Side-chain replacements in a minibinder against an ArsR-type protein

The target was an HTH arsR-type domain-containing protein from Spirochaetota.

Target sequence: MDTIDMTADAGLKSRIREIKNRFTQVRCNEVQQLLNTMANPVRFHILCALRVQPFTVTELVEISEANISNVSQQLKMMWMAGYLAKEKKGKQAYYRLASDRIDRIVGFLEDLFPENRQEECGCED

Starting binder sequence: SPRSLESYERLQPLWQEVQRKNRAYMRAAARLDRVMKRKGASKAEKDEAREALNDAAFDFDDGGWDPFKRELNR

Predicted structure:
């Protein structure tokens, strides 16, 4: 009869199975897509702005300080990824967030990296 | 991929239309950029260029991306 340590081996296999179940290929691809969408300064600025309210292209250009072609390309990419929706109101097109996941993660990041720049170090010029 | 050859053959012309609509969209964006930077451009000219970009954005969806995506997800 083989007397190998079945407890240690079984424990490792159980931990490996748990990890594989948590990080399925489908979940990893979706997370990677989300992160890649946010990994651009113009796209991230647009996402932050759209958490506040819907905006038109020219308003987003003003907010992001990028040119119209750049903003238009980024909006298209985010729309194709399913993160934005467009709404036509008369002659205007408004963009809004269409993904609860994007709204929540951008909000979480804003909470982690607040825009508070008013704090003084006590070293004034 | 489990996608049949027949399905790929249906996707190819749809993808070509997506590319055509994308080029039209990007041309409209470039036009609006030029109009917004031009001294003396009237509000009407700016509004026309903005509307053209908006129309191209929806046409990209309706005439290009949505048909392609529907076939892709079939």
């Amino acid at each position: 009869m083989d007397t190998i340590d079945m407890t240690a081996d079984a424990g490792l296999k159980s931990r490996i199975r748990e990890i594989k179940n948590r990080f399925t290929q489908v979940r990893c691809n979706e997370v990677q897509q989300l992160l890649n969408t946010m990994a651009n300064p113009v796209r991230f600025h647009i996402l932050c702005a759209l958490r506040v309210q819907p905006f038109t292209v020219t308003e987003l250009v003003e907010i992001s300080e990028a040119n119209i072609s750049n903003v238009s390309q980024q909006l298209k990419m985010m729309w194709m990824a399913g993160y934005l929706a467009k709404e036509k109101k008369g002659k205007q097109a408004y963009y809004r967030l269409a993904s609860d996941r994007i709204d929540r993660i951008v909000g979480f990041l804003e909470d982690l990296f607040p825009e508070n720049r008013q704090e003084e170090c006590g070293c004034e010029d | 991929s489990p996608r049949s050859l027949e399905s790929y053959e249906r996707l190819q012309p749809l993808w070509q239309e997506v590319q055509r609509k994308n080029r039209a969209y990007m041309r409209a964006a470039a036009r609006l950029d030029r109009v917004m930077k031009r001294k003396g451009a009237s509000k009407a000219e700016k509004d026309e260029a903005r509307e053209a970009l908006n129309d191209a954005a929806f046409d990209f969806d309706d005439g290009g991306w949505d048909p392609f995506k529907r076939e892709l997800n079939r």

All structures and outcomes were computed, with each effect judged by comparing predicted interfaces, and none was measured.

Mutant 1. Evaluating p.Phe60Thr gave far poorer predicted binding than for the starting design, which remained the current lead. Phe60, in the binder's second helix, had rested against target Lys76, Trp79 and Met80. The mutant gave no reliable placement on the target, perhaps because small, polar threonine could not cover this largely nonpolar patch.

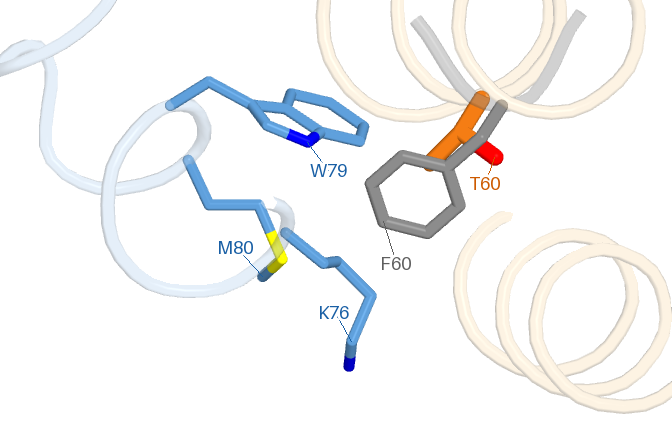
The p.Phe60Thr replacement near target Lys76, Trp79 and Met80, with the old side chain gray, the new one orange and target residues blue. Dashes in these pictures mark polar contacts in a single prediction; the text goes by what most predictions agree on, which may be fewer bonds.

Mutant 2. Under p.Phe60Trp, predicted affinity moved sharply downward. The position stayed aromatic, yet the binding mode again became uncertain. With both a smaller and a larger residue disfavored, the patch appeared to suit phenylalanine's particular size and shape.

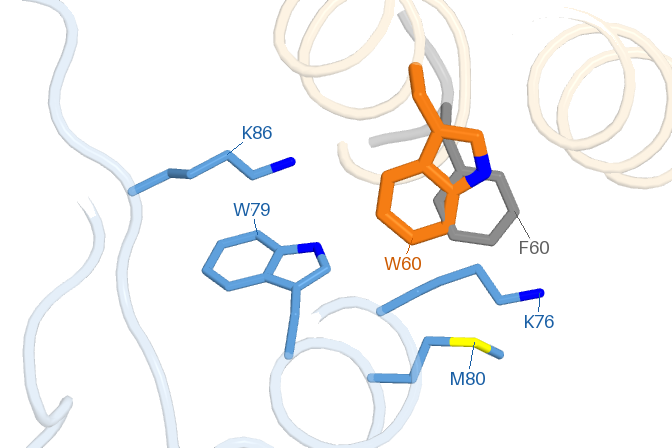
The p.Phe60Trp replacement with target Lys76, Trp79, Met80 and Lys86.

Mutant 3. Between the current lead and p.Asn22Gln, the better predicted binder was the lead. Asn22, in the binder's first helix, lay against target Lys76 and hydrogen-bonded to it. The longer glutamine did both too, so the contacts did not explain the decline.

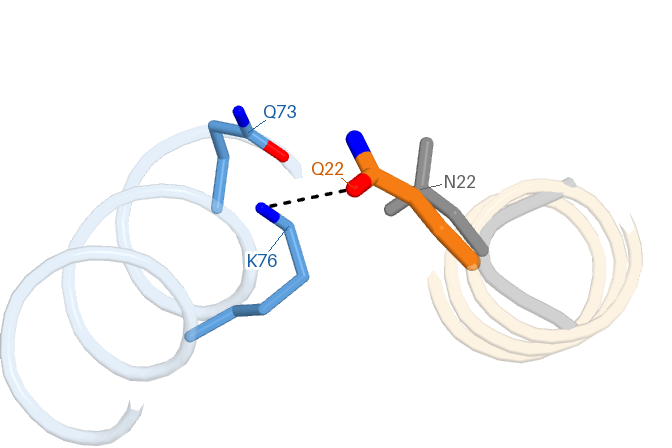
The p.Asn22Gln replacement beside target Gln73 and Lys76.

Mutant 4. After p.Asp61Val, the binder was expected to hold the target far more loosely than the current lead did. Asp61, in the second helix, had touched target Trp79 and formed a salt bridge with target Lys86. No dependable complex emerged. Besides removing the charge, valine branches close to the backbone, which may have suited this helical site poorly.

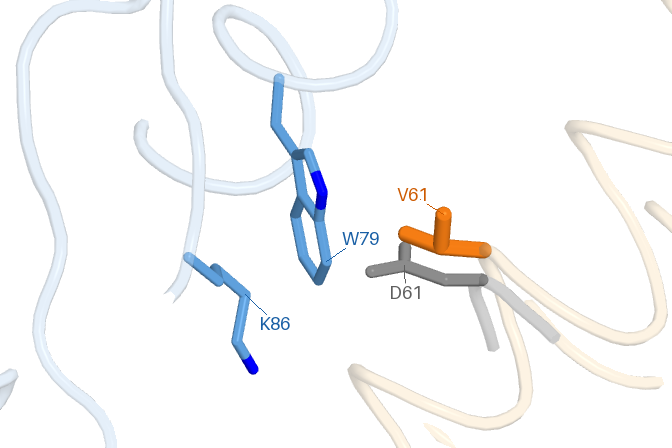
The p.Asp61Val replacement with target Trp79 and Lys86.

Mutant 5. Against the current lead, p.Asn54Asp was predicted to make a better binder, and it was carried forward. Asn54, in the second helix, had touched target Ala93 and hydrogen-bonded to the backbone of target Lys91. Aspartate bonded to the Ala93 backbone instead, and both it and binder Arg50 gained contact with target Gln92. A carboxylate can accept a hydrogen bond from a backbone NH, and its charge plausibly suited this lysine-rich region.

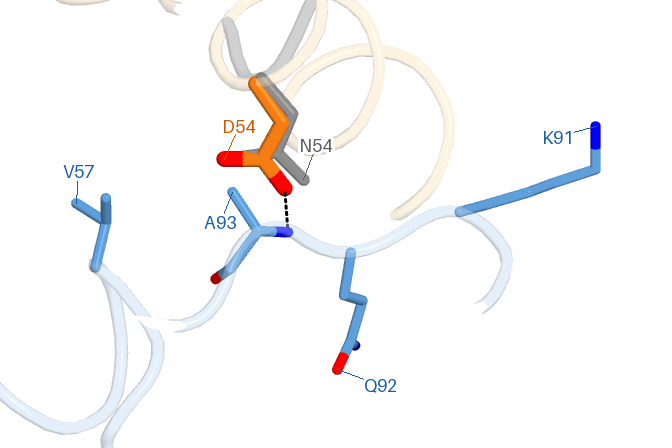
The p.Asn54Asp replacement among target Val57, Lys91, Gln92 and Ala93.

Mutant 6. The effect of p.Asp61Trp was a large drop in predicted affinity. In place of aspartate's contacts with target Trp79 and Lys86, there was no trustworthy arrangement to inspect. The bulky indole may have been hard to accommodate between those residues.

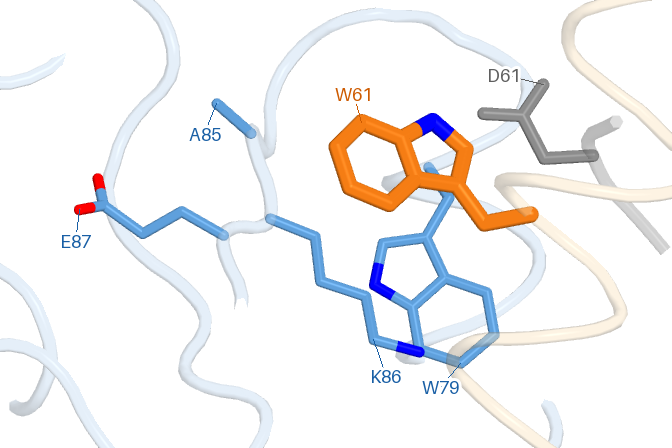
The p.Asp61Trp replacement near target Trp79, Ala85, Lys86 and Glu87.

Mutant 7. Modelling p.Phe58Asp/p.Asp61Gly pointed to much poorer predicted binding. Phe58, in the second helix, had lain across the target's strand residues Lys86, Glu87, Lys88 and Ala93. The mutant lacked both that ring and the Asp61 salt bridge, and could not be placed with confidence. Glycine also tends to destabilize helices, but the two replacements' effects could not be separated here.

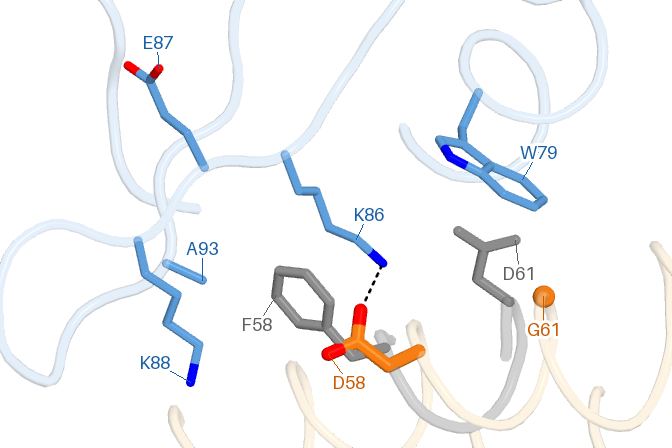
The p.Phe58Asp/p.Asp61Gly replacements with target Trp79, Lys86, Glu87, Lys88 and Ala93.

Mutant 8. Under p.Asp61Glu, computed affinity hardly moved, and the current lead was retained. Like aspartate, glutamate touched target Trp79 and paired with target Lys86. Its flexible, helix-friendly chain apparently absorbed the extra length.

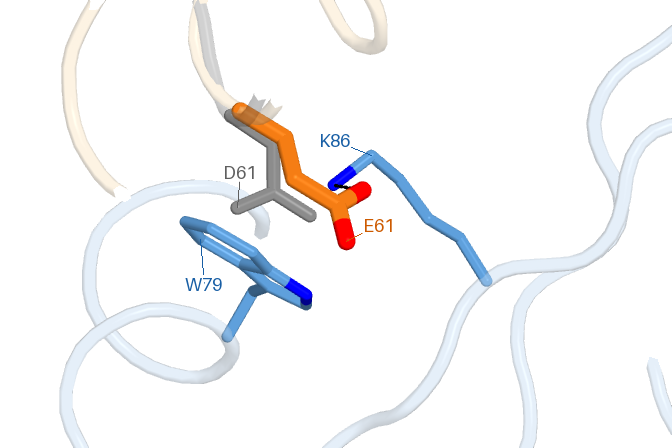
The p.Asp61Glu replacement beside target Trp79 and Lys86.

Mutant 9. Between the current lead and p.Arg50Glu, the better predicted binder was the mutant, which became the lead. Arg50, in the second helix, had leaned on target Thr58 and Gln92. Glutamate touched target Val57 and Thr58 and added a hydrogen bond to Thr58. That bond, and less positive charge near the target's lysines, may have outweighed the contacts lost between binder Asp54, Phe58 and Phe60 and target Gln92, Ala93 and Trp79, respectively.

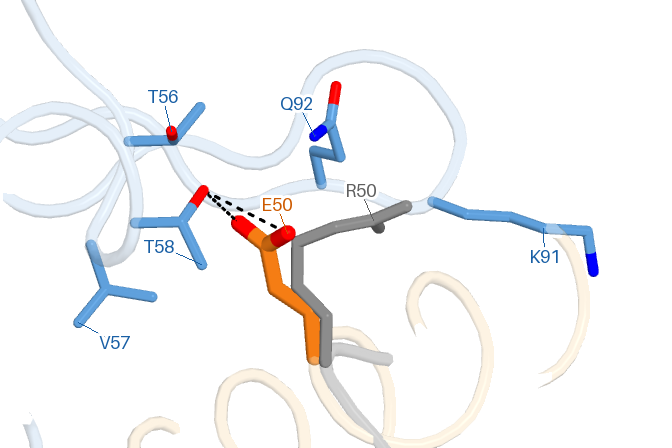
The p.Arg50Glu replacement among target Thr56, Val57, Thr58, Lys91 and Gln92.

Mutant 10. After p.Ala29Gln, the modelled hold on the target was far looser than the current lead's. Ala29, in the first helix, had only grazed target Ile68, Ser69 and Ser72. Glutamine hydrogen-bonded to both serines, but binder Tyr25, Met26 and Phe60 lost their packing against target Ser72, Ser69 and Lys76, respectively. The larger side chain seemed to wedge the helices apart, costing more than its new bonds supplied.

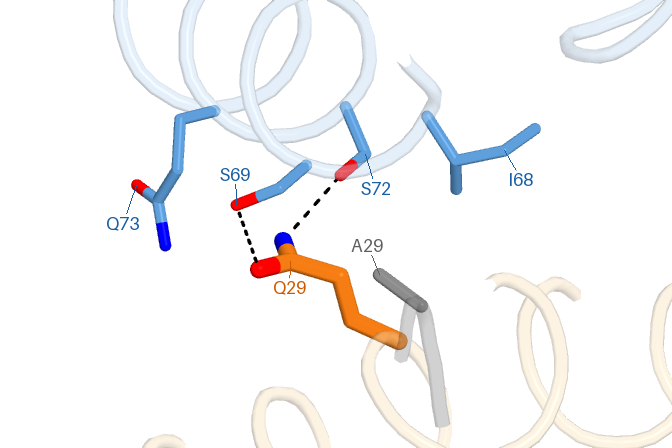
The p.Ala29Gln replacement facing target Ile68, Ser69, Ser72 and Gln73.

Mutant 11. Relative to the current lead, p.Glu50Lys was predicted to leave a poorer binder. Lysine still touched target Thr58 but lost glutamate's hydrogen bond to it, and neither it nor binder Leu53 reached target Val57. Binder Asp61 also lost a hydrogen bond to target Trp79, although other contacts formed. Taken with arginine, this suggested that position 50 preferred an acidic hydrogen-bond acceptor to a cation.

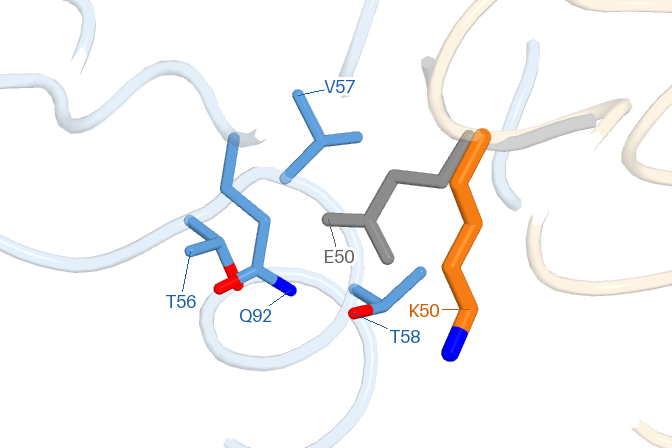
The p.Glu50Lys replacement near target Thr56, Val57, Thr58 and Gln92.

Mutant 12. The p.Trp65Arg replacement kept predicted affinity about the same, and the current lead stood. Trp65, in the second helix, had rested on target Met80. Arginine preserved that contact and added a hydrogen bond to the Met80 backbone. Its long chain could apparently substitute for a ring here.

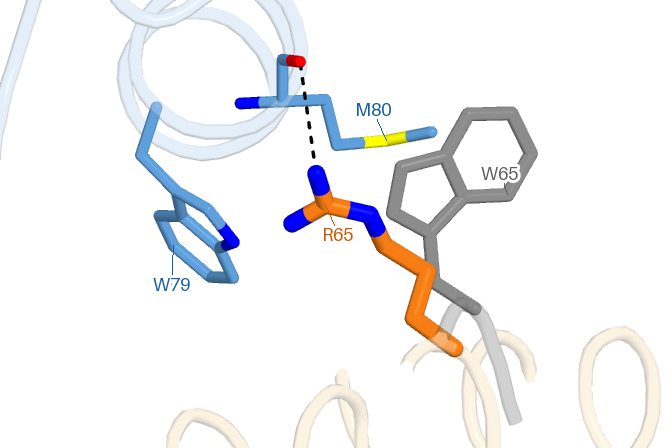
The p.Trp65Arg replacement beside target Trp79 and Met80.

Mutant 13. On its own, p.Phe58Asp was predicted to give far weaker binding. Phenylalanine had covered target Lys86, Glu87 and Lys88, whereas the aspartate mutant had no convincing docked position. This replacement was therefore damaging even without Gly61. Despite its charges, the strand seemed to need a broad nonpolar face against its backbone and the hydrocarbon parts of its side chains.

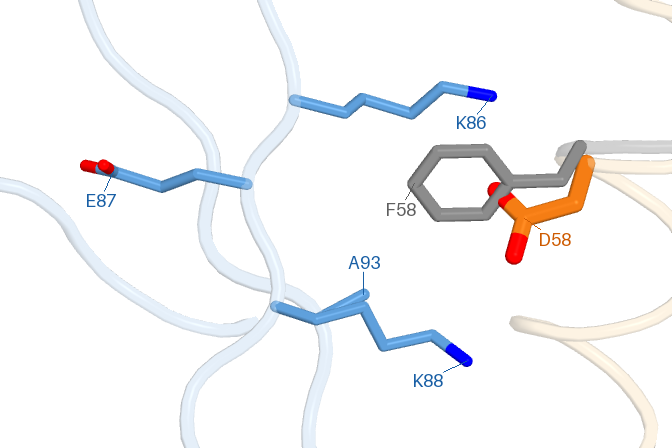
The p.Phe58Asp replacement with target Lys86, Glu87, Lys88 and Ala93.

Mutant 14. Under p.Asn22Arg, predicted affinity fell steeply. Arginine touched target Lys76 but lost asparagine's hydrogen bond to it. Nearby contacts shifted too, with binder Tyr25 and Ala57 leaving target Trp79 and binder Asp61 trading its hydrogen bond to that residue for packing. A long cation beside a lysine was probably unfavorable in both charge and size.

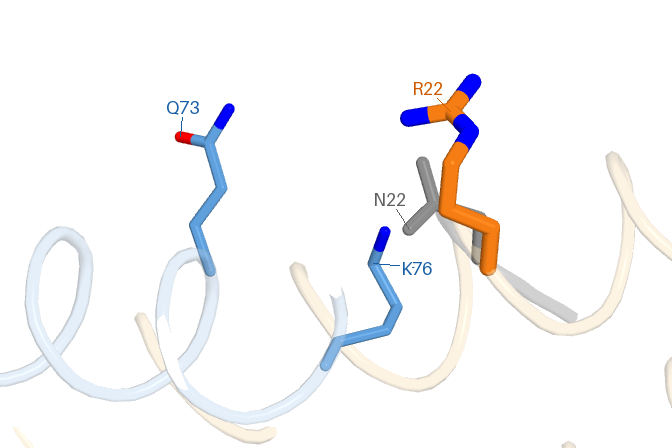
The p.Asn22Arg replacement near target Gln73 and Lys76.

Mutant 15. Between the current lead and p.Asp54Phe, the better predicted binder was the lead, by a wide margin. The ring spread over target Lys86, Glu87, Lys88 and Ala93, but aspartate's hydrogen bond to the Ala93 backbone disappeared. Binder Phe58 lost contact with target Glu87, and binder Glu50 with target Val57. The new ring may have competed with Phe58 for the same surface while giving up a specific polar anchor.

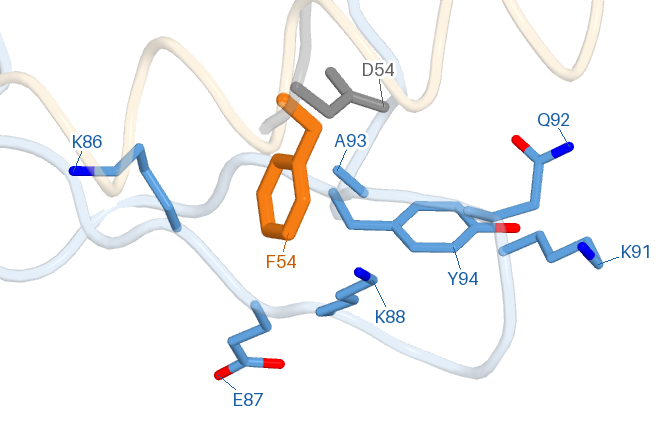
The p.Asp54Phe replacement with target Lys86, Glu87, Lys88, Lys91, Gln92, Ala93 and Tyr94.

Mutant 16. After p.Asn22Asp/p.Asp61Ala, the binder was predicted to hold the target more tightly than the current lead did, and both replacements were carried forward. Asp22 formed a salt bridge with target Lys76 where asparagine had made a hydrogen bond. Ala61 gave up the salt bridge to target Lys86 and the hydrogen bond to target Trp79, and simply lay against Trp79. Binder Phe60 and Trp65 gained contact with that ring, while Tyr25 and Ala57 lost it. Neither replacement was tried alone, so neither could take the credit, but the Lys86 salt bridge was evidently dispensable in this combination.

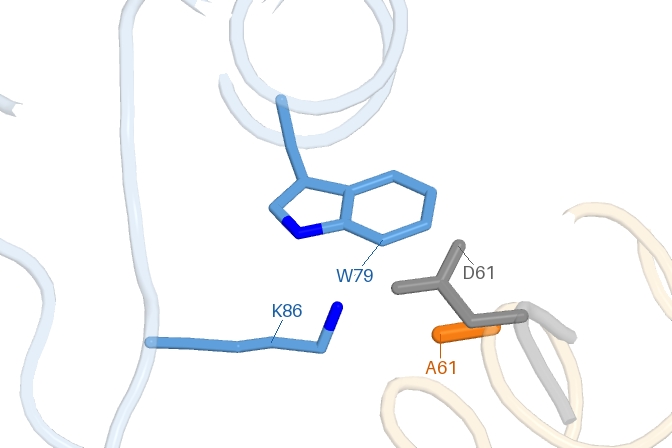
The p.Asp61Ala replacement beside target Trp79 and Lys86.

Mutant 17. Against the current lead, p.Asp54His was expected to give a weaker binder. Histidine touched target Val57, Gln92 and Ala93 but lacked aspartate's hydrogen bond to the Ala93 backbone. As with phenylalanine, broader contact apparently did not make up for losing that bond and the negative charge.

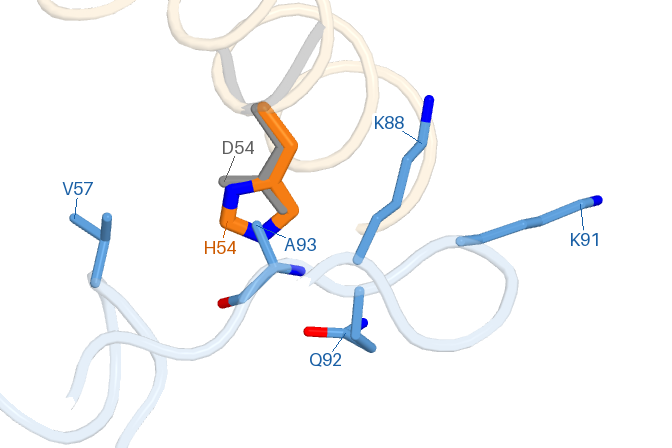
The p.Asp54His replacement among target Val57, Lys88, Lys91, Gln92 and Ala93.

Mutant 18. The p.Trp65Phe replacement left computed affinity essentially unchanged and was not kept. Phenylalanine rested on target Trp79 and Met80 just as tryptophan had, suggesting that the smaller ring covered enough of this patch.

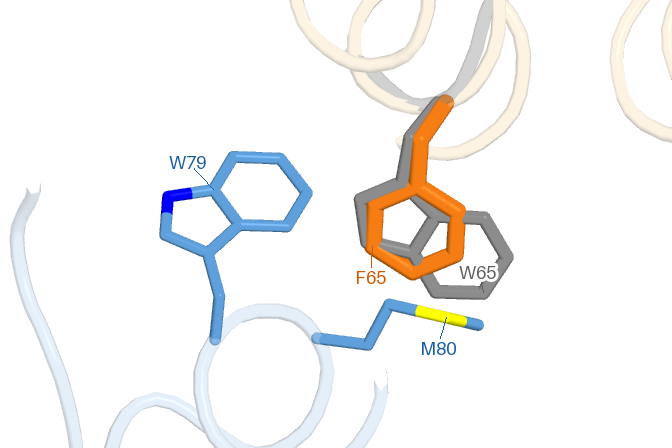
The p.Trp65Phe replacement against target Trp79 and Met80.

The best design overall was mutant 16, carrying p.Asn22Asp/p.Arg50Glu/p.Asn54Asp/p.Asp61Ala relative to the start. It had a confidently modelled interface and was predicted to bind far better than the starting design.

Final binder sequence: SPRSLESYERLQPLWQEVQRKDRAYMRAAARLDRVMKRKGASKAEKDEAEEALDDAAFDFADGGWDPFKRELNR

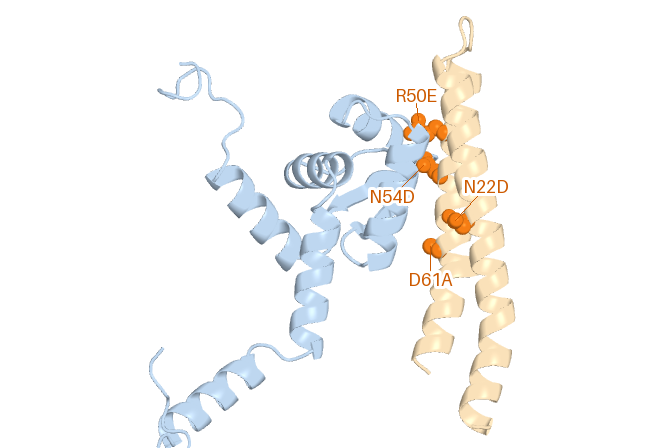
The final complex, with the target pale blue, the binder pale orange and side chains that differ from the start shown as orange spheres.

For this target, the predictions favored two aromatic anchors on the binder: Phe58 over the target's Lys86 to Lys88 strand, and Phe60 against target Lys76, Trp79 and Met80. Around them they favored acidic side chains, with Glu50 hydrogen-bonding to target Thr58 and Asp54 to the backbone of target Ala93. Asp22, paired with target Lys76, was favored together with a small Ala61 against target Trp79. Binder position 29 did better as alanine, whereas position 65 accepted tryptophan, phenylalanine or arginine. Other binder contacts persisted but were never varied, including Tyr25 with target Ser72 and Lys76, Asp55 with target Lys88, and Leu32, Asp33 and Met36 around target Ile68.

On the binder, the predictions argued against cations at 22 and 50, glutamine at 22 and 29, rings at 54, aspartate at 58, threonine or tryptophan at 60, and valine or tryptophan at 61. Extra contacts were not favored when they displaced existing packing or a backbone hydrogen bond.